# Designing a minibinder against a Saprospiraceae pyrophosphokinase

The target is 2-amino-4-hydroxy-6-hydroxymethyldihydropteridine pyrophosphokinase from a Saprospiraceae bacterium.

Target sequence: MAKDTSSRSHRLILSLGGNLGDVRMTLATCRTLLAEQIGPIDLASRIYQSEPWGVADQPDYLNQILLLLTDKSPSEVLQTTREIENQLGRQRKVRWGPRVIDIDLLFYDDLELETEDLVLPHPRIHERNFILVPLMEIAPDWIHPGFQVSIEELYIRCQDFNDVMVAEEE

Starting binder: MELEELEERLFKVLNPEQQEKFLKNKKNREELFGFGNEESWKRIEKKRIEYLEEEVKKKKEEKKEEEKQ

In silico complex, binder last:
Amino acid sequence: MAKDTSSRSHRLILSLGGNLGDVRMTLATCRTLLAEQIGPIDLASRIYQSEPWGVADQPDYLNQILLLLTDKSPSEVLQTTREIENQLGRQRKVRWGPRVIDIDLLFYDDLELETEDLVLPHPRIHERNFILVPLMEIAPDWIHPGFQVSIEELYIRCQDFNDVMVAEEE
Amino acid sequence: MELEELEERLFKVLNPEQQEKFLKNKKNREELFGFGNEESWKRIEKKRIEYLEEEVKKKKEEKKEEEKQ
Repeated sequence: MAKDTSSRSHRLILSLGGNLGDVRMTLATCRTLLAEQIGPIDLASRIYQSEPWGVADQPDYLNQILLLLTDKSPSEVLQTTREIENQLGRQRKVRWGPRVIDIDLLFYDDLELETEDLVLPHPRIHERNFILVPLMEIAPDWIHPGFQVSIEELYIRCQDFNDVMVAEEE
Repeated sequence: MELEELEERLFKVLNPEQQEKFLKNKKNREELFGFGNEESWKRIEKKRIEYLEEEVKKKKEEKKEEEKQ
């Protein structure tokens, strides 16, 4: 019988995004590093494009949401994602400026956690179309443990009018 | 009620800036139907438009009450 890892695996949802350099290549490299260092990617959304937040006259933001299986704790995930961001050249010289890569933790199982360094679920999931639209693709039935409603319901209630579209494939 | 009728109702309660964003986003929402289940997406969009219409009306009513105080 194949190894039973389902009882020891945690379901982790991450958001990857950026708008500086070859973002598609950076996202692909990021997915490879995450698969090696955190755990297998079970589901990946398409890549989405949205208007950048903050300073005008910036490239559009590209993002992708992943569902991973992991044995790492939330703090280990956070540490690892920060190391990957540094490895890929994250630069944040101006608040809201262009970014090489950001990796945000959205959900870890049904855990609610608030520490000095980490808030789970991510506090802005319900406010952002660029998060909710990709989540509707891969996890519409996922229950937000804080609001106690599905992603579908959060999408229905979201008043964010910003554009989100499927990014053109290469 | 058809999605187009709901969109027209919502449009009537939006301000000009919201109207412009709504029209721009309509094009992008049509592309989202390409996720494969058009009927499910239409159901969801109808609910979203109804919720949004109610929230816009609610905020207008709250603003009127504040102005009376």

All structures and binding effects described here are inferred by computation, not observed in experiments.

## Design 1: E31R and K59D

In the binder, Glu31 on helix 2 has no lasting target contact, while Lys59 on helix 3 hydrogen-bonds to the target's Gln159. What happens when both charges are reversed?

Prediction: Binding is unchanged, and the starting binder remains the running best. Arg31 grazes the target's Met165 and Asp59 makes no stable contact, suggesting that the Lys59 hydrogen bond is dispensable.

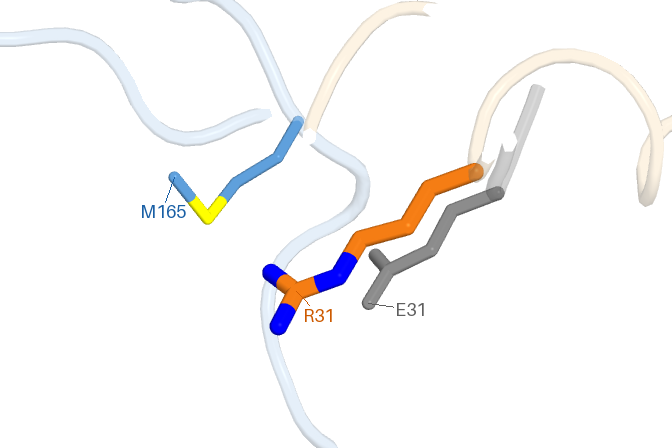
E31R beside target Met165, with the old side chain gray, the new one orange and the target blue. Only one of the repeated predictions is pictured each time, with dashes for its possible hydrogen bonds; the description keeps to bonds found in a majority of the models.

## Design 2: K47S and L52I

On helix 3, Lys47 lies against the target's Ile156, and Leu52 against its Gln159 and Phe161. How do serine and isoleucine fare here?

Prediction: This is expected to be a weaker binder, and it is set aside. No reliable bound structure emerges. Serine's short reach or isoleucine's branching near the backbone could spoil the packing.

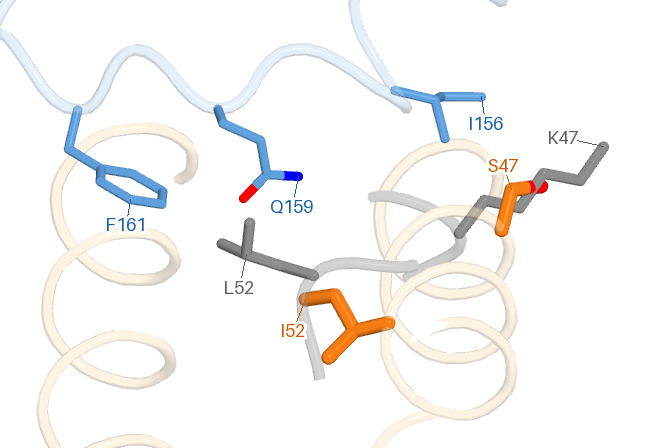
K47S and L52I with target Ile156, Gln159 and Phe161.

## Design 3: R48L

Arg48, also on helix 3, rests against the target's Tyr155 and Ile156. What does an uncharged leucine do in its place?

Prediction: Binding is about the same, so the running best stays. Leu48 only brushes Ile156, and the binder shifts. Its Trp41 and Ile44 leave Tyr155, but its Asn28, Leu32 and Phe33 gain contacts with the target's Val164, Met165 and Met136, respectively, which may compensate.

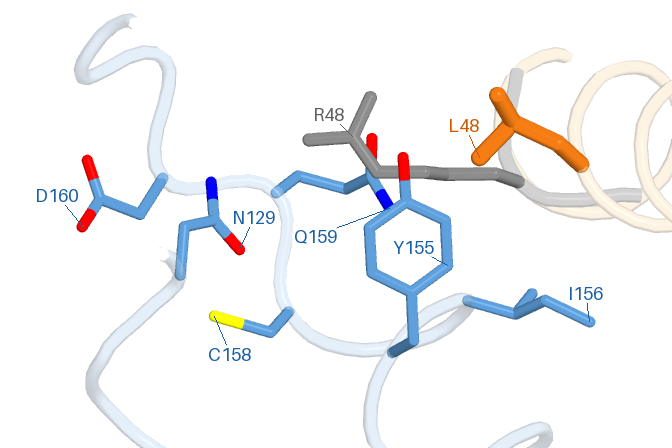
R48L with nearby target residues, including Tyr155 and Ile156.

## Design 4: K21H

Lys21 on helix 2 leans on the target's Phe161. How does a histidine ring compare?

Prediction: Binding is unchanged, and the mutation is not kept. His21 lightly touches the target's Phe161 and Asp163, so close packing by this side chain seems to matter little.

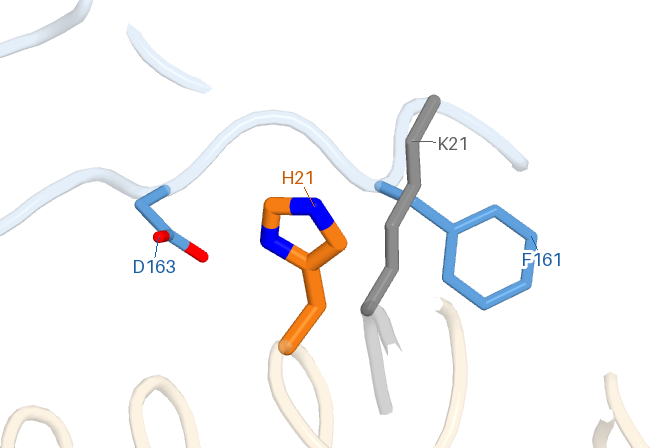
K21H with target Phe161 and Asp163.

## Design 5: R48N

The binder's Arg48, which contacts target Tyr155 and Ile156, now becomes asparagine. What follows from a short, polar side chain?

Prediction: Binding is greatly reduced, with no dependable placement on the target, and Arg48 stays. Asparagine probably lacks the nonpolar surface that both leucine and arginine's long stem can offer this patch.

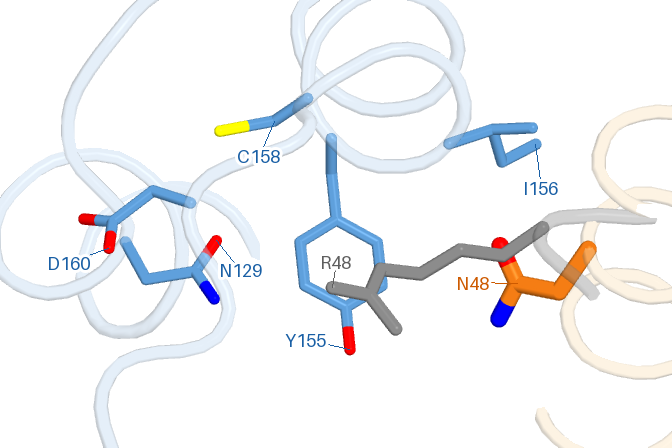
R48N with nearby target residues, including Tyr155 and Ile156.

## Design 6: L52F

Leu52 on helix 3 sits against the target's Gln159 and Phe161. What is the effect of a larger, aromatic side chain?

Prediction: Binding is improved, and this design becomes the running best. Phe52 keeps both partners, while the binder's Arg48 gains contact with Phe161 and hydrogen bonds to the backbone of target Tyr155 and Cys158. The broad ring may fit this loop better and help seat the arginine.

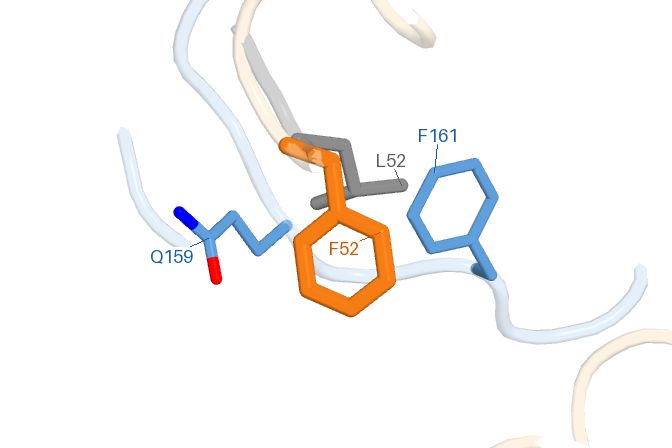
L52F with target Gln159 and Phe161.

## Design 7: N25M and K47R

Asn25 on helix 2 hydrogen-bonds to the backbone of target Phe161, and Lys47 touches target Ile156. How do methionine and arginine change things?

Prediction: A stronger binder is expected, and both mutations enter the running best. Met25 lies against the target's Phe161 and Asp163. Arg47 keeps Ile156 and adds a salt bridge to target Glu153. The binder's Gln18 and Lys21 also settle against Phe161, though some nonpolar contacts elsewhere are lost. Either the new packing or the charge pair could explain the gain.

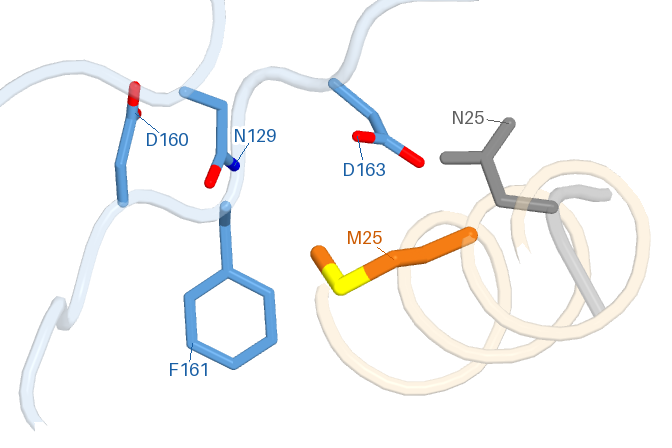
N25M near target Phe161 and Asp163, with the old binder overlaid on the new pose.

## Design 8: M25W and E45S

Met25 contacts the target's Phe161 and Asp163, while Glu45 on helix 3 just reaches its Tyr155. What comes of enlarging the first and shrinking the second?

Prediction: Binding is unchanged, and neither mutation is kept. Trp25 touches Phe161 and hydrogen-bonds to Tyr155, while Ser45 has no stable partner. The binder's Leu32 gains contacts, but its Arg29 loses Tyr155 and its Gln18 loses Phe161, so the changes may cancel.

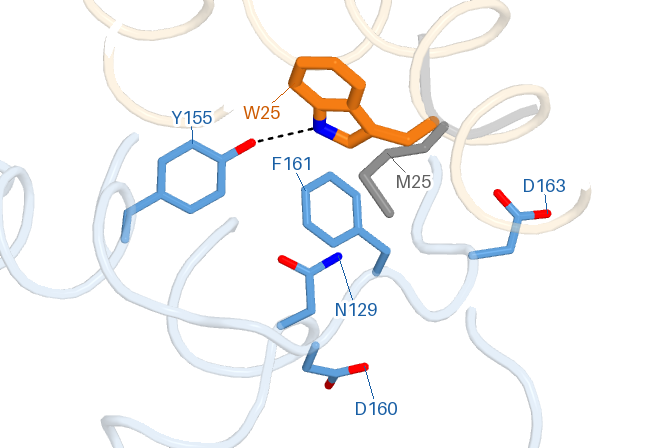
M25W with nearby target residues, including Tyr155, Phe161 and Asp163.

## Design 9: E45L and F52Q

Glu45 grazes the target's Tyr155, and Phe52 lies against its Gln159 and Phe161. What if the first turns nonpolar and the second polar?

Prediction: Binding is reduced, so the running best stands. Leu45 makes no lasting contact. Gln52 hydrogen-bonds to Gln159 but leaves Phe161, and the binder shifts, its Arg29 losing target Tyr155 and Asp163. A hydrogen bond may be a poor substitute for aromatic packing, although both mutations could contribute.

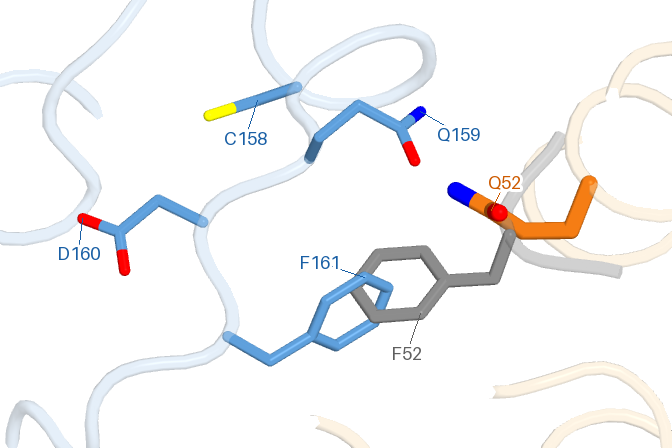
F52Q with target Cys158, Gln159, Asp160 and Phe161.

## Design 10: R43I and E55S

On helix 3, Arg43 forms a salt bridge with target Glu152, and Glu55 rests against target Gln159. How does the binder respond to shorter, uncharged residues?

Prediction: The expected result is a weaker binder, which is dropped. Ile43 has no stable partner and Ser55 scarcely reaches Gln159. New hydrogen bonds from the binder's Glu45 and Arg48 apparently cannot offset the losses, of which the salt bridge is a plausible culprit.

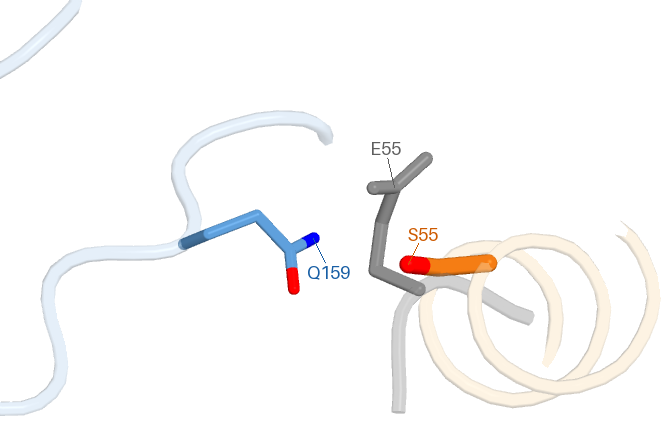
E55S with target Gln159.

## Design 11: M25K and R47V

Met25 touches the target's Phe161 and Asp163, while Arg47 pairs with its Glu153 and lies along Ile156. What do lysine and valine bring?

Prediction: Binding is sharply reduced, and both mutations are discarded. The model finds no convincing complex. Valine cannot form the salt bridge, and lysine may put a charge where nonpolar packing is preferred.

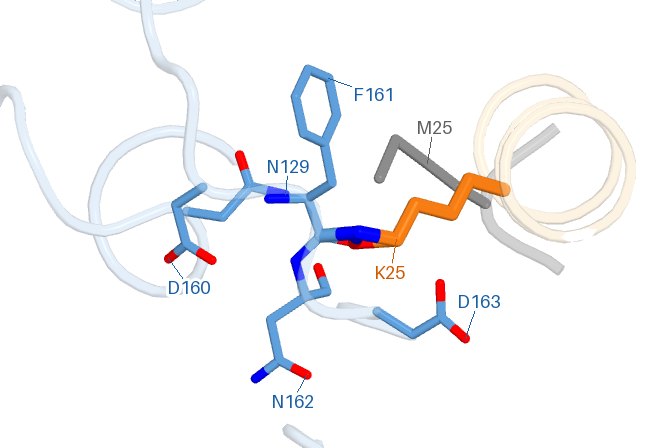
M25K with nearby target residues, including Phe161 and Asp163.

## Design 12: R47W and E55I

Arg47 engages the target's Glu153 and Ile156, and Glu55 its Gln159. How do two hydrophobic replacements perform?

Prediction: This is expected to be a much weaker binder, and the running best holds. Its bound position is uncertain. Tryptophan offers bulk but no charge for Glu153, which may explain the loss, though E55I could share the blame.

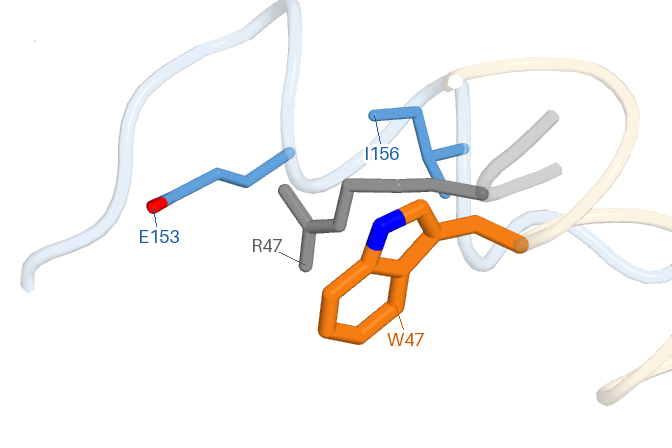
R47W with target Glu153 and Ile156.

## Design 13: F33P and E45L

Phe33, in the loop between helices 2 and 3, skims the target's Val133 and Met136. Glu45 skims its Tyr155. What happens with proline and leucine?

Prediction: Binding is improved, and the running best takes both mutations. Pro33 nestles against target Glu137 and Val166, possibly stiffening the binder's loop, while Leu45 has no lasting contact. The binder's Leu14 reaches target Phe161 and its Gln18 hydrogen-bonds to target Gln159, as Arg29 lets go. Those distant changes also appear in Design 9, so they may stem from the shared E45L, and Design 9's decline more likely reflects F52Q.

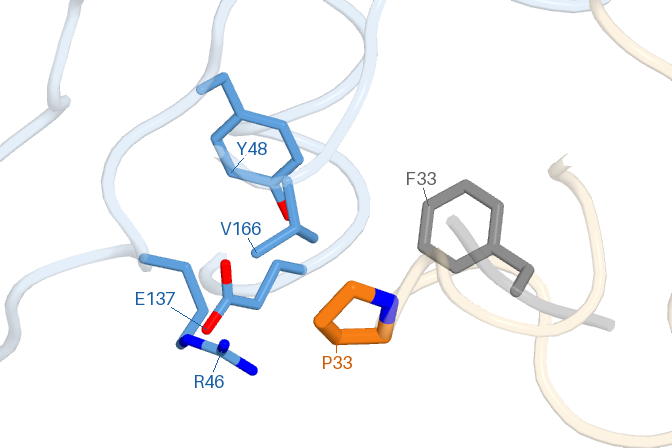
F33P near target Arg46, Tyr48, Glu137 and Val166, with the old binder overlaid on the new pose.

## Design 14: N37D and Y51F

The binder's loop residue Asn37 has no stable target contact, and its Tyr51 on helix 3 lies against target Arg157. What is the effect of adding a charge and removing a hydroxyl?

Prediction: Binding is unchanged, and neither mutation is carried forward. Asp37 still has no partner and Phe51 keeps Arg157, suggesting that the ring makes this contact without needing the hydroxyl.

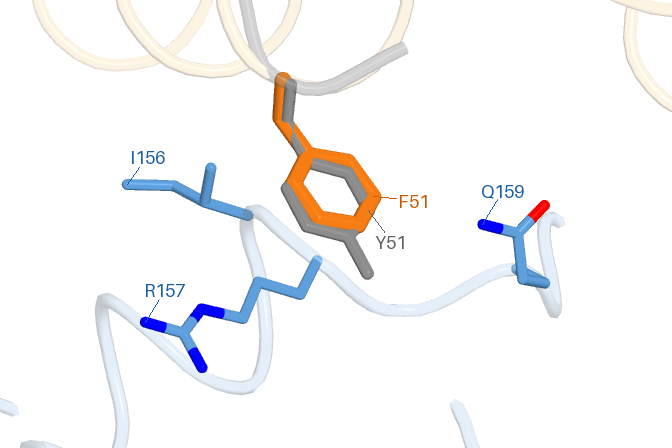
Y51F with target Ile156, Arg157 and Gln159.

## Design 15: N28H and K59E

Asn28 on helix 2 hydrogen-bonds to the target's Asp163 and touches its Met165. Lys59 by now has no lasting contact. How do histidine and glutamate compare?

Prediction: This is expected to be a stronger binder, and it becomes the running best. His28 keeps both interactions and also lays its side chain against Asp163, while the binder's Leu32 leaves target Val133. The ring's extra surface may help, but Glu59, despite having no partner, could contribute through overall charge or helix stability.

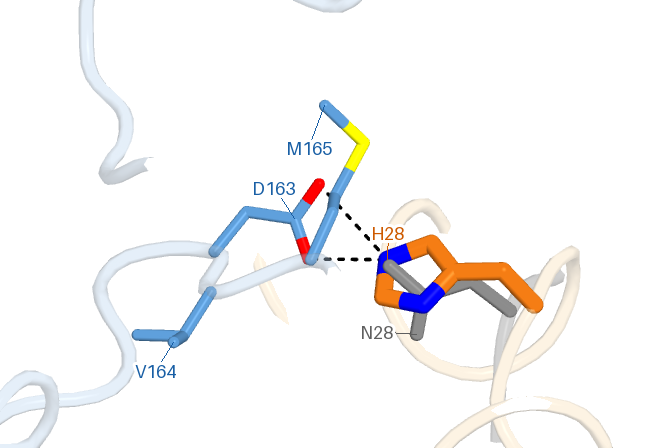
N28H with target Asp163, Val164 and Met165.

## Design 16: I44M and R48I

On helix 3, Ile44 touches the target's Tyr155. Arg48 hydrogen-bonds to Tyr155 and to the target backbone at Tyr155, Ile156 and Cys158, and also contacts Phe161. What do methionine and isoleucine do here?

Prediction: Binding is greatly reduced, and the pair is rejected. The binder shifts, with Met44 meeting target Glu152 and Ile48 meeting Glu153 and Ile156, and its Leu14 and Gln18 lose contacts. Isoleucine cannot replace arginine's hydrogen bonds. Leucine is tolerated in Design 3, but that is before this network forms, and I44M may also matter.

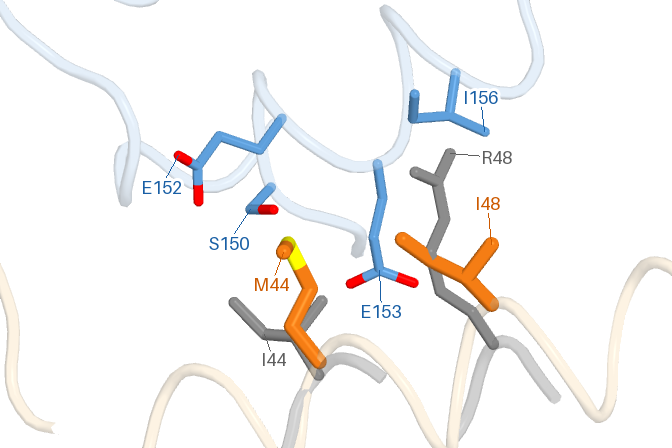
I44M and R48I near target Glu152, Glu153 and Ile156, with the old binder overlaid on the new pose.

## Design 17: P33G and F35Y

In the binder's loop, Pro33 contacts target Tyr48, Glu137 and Val166, while Phe35 contacts target Val133, Met136 and Tyr155. What follows from glycine and tyrosine?

Prediction: A far weaker binder is expected, so the running best is retained. Neither new residue holds a target contact. Glycine may loosen the loop, and tyrosine's hydroxyl may be unwelcome in a largely nonpolar patch.

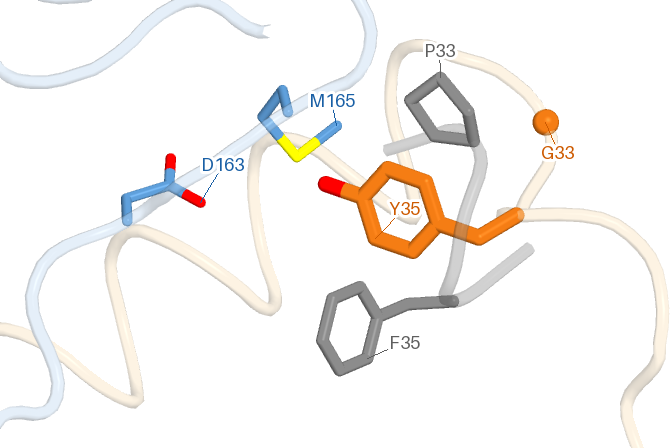
P33G and F35Y with target Asp163 and Met165, the old binder overlaid on the new pose.

## Design 18: E31L

Glu31 on helix 2 brushes the target's Val166. How does a nonpolar leucine fare?

Prediction: Binding is reduced, and Glu31 stays. Leu31 brushes Val166 too, so its own contacts do not explain the result. Nearby, the binder's His28, Leu32 and Phe35 each lose some packing. Since arginine is tolerated in Design 1, this position may prefer a polar residue.

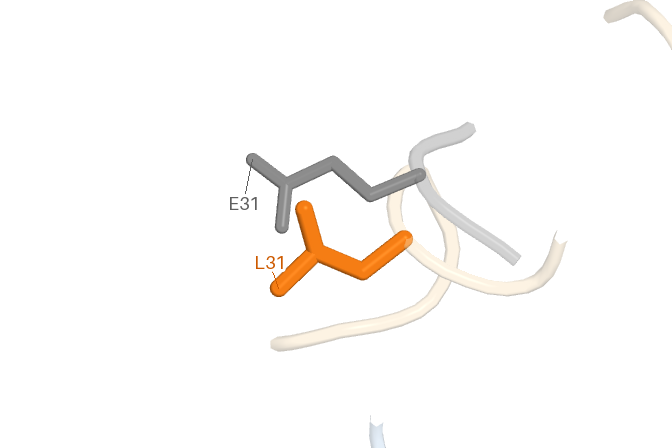
E31L, with no target residue near enough to be drawn.

## Design 19: L32I and R47V

The loop's Leu32 rests on target Met165. Arg47 pairs with target Glu153 and touches Ile156, though it lies near the like-charged Arg157. What happens with isoleucine and valine?

Prediction: Binding is strongly reduced, no trustworthy complex emerges, and the running best stays. R47V also accompanies the large drop in Design 11, which casts suspicion on it, although it is never tested alone.

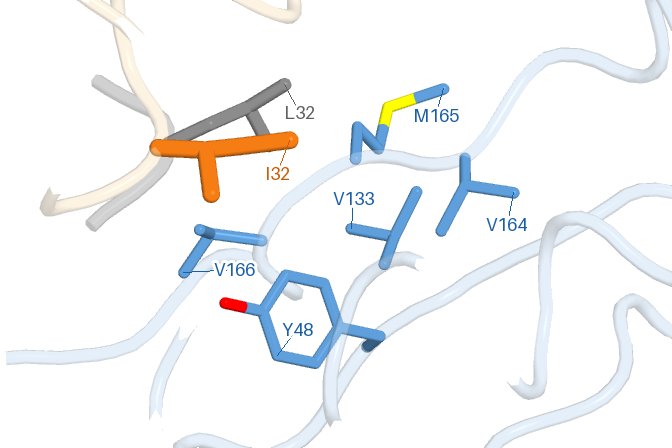
L32I with target Tyr48, Val133, Val164, Met165 and Val166.

## The best design and what the target favors

Design 15 is the overall best, carrying N25M, N28H, F33P, E45L, K47R, L52F and K59E. Its interface is confidently modelled, and it is expected to be a much stronger binder than the starting sequence.

Final sequence: MELEELEERLFKVLNPEQQEKFLKMKKHREELPGFGNEESWKRILKRRIEYFEEEVKKEKEEKKEEEKQ

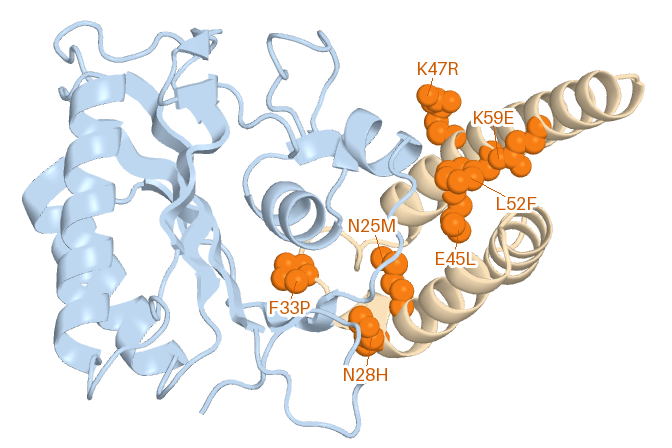
The final complex, with the target pale blue, the binder pale orange and the side chains that differ from the start as orange spheres.

The predictions favor surrounding the target's Phe161, with an aromatic ring at binder position 52 supported by Leu14, Gln18, Lys21 and Phe22. Along the target's neighboring helix, they favor long, positive binder side chains: Arg43 for Glu152, Arg47 for Glu153 and Ile156, and Arg48 for the backbone from Tyr155 to Cys158. At binder position 51, either tyrosine or phenylalanine serves against target Arg157.

On the other side of the site, the binder's Lys21 and Lys24 pair with target Glu51, and its His28 combines hydrogen bonding and packing at target Asp163 and Met165. The binder's Leu32, Pro33 and Phe35 supply nonpolar cover for the target's Met165, Val166, Val133 and Met136.

The predictions argue against asparagine at binder position 48 and leucine at 31. With less certainty, because these mutations come in pairs, they also disfavor losing the positive charge at 43 or 47, a polar residue at 52, and glycine at 33 together with tyrosine at 35.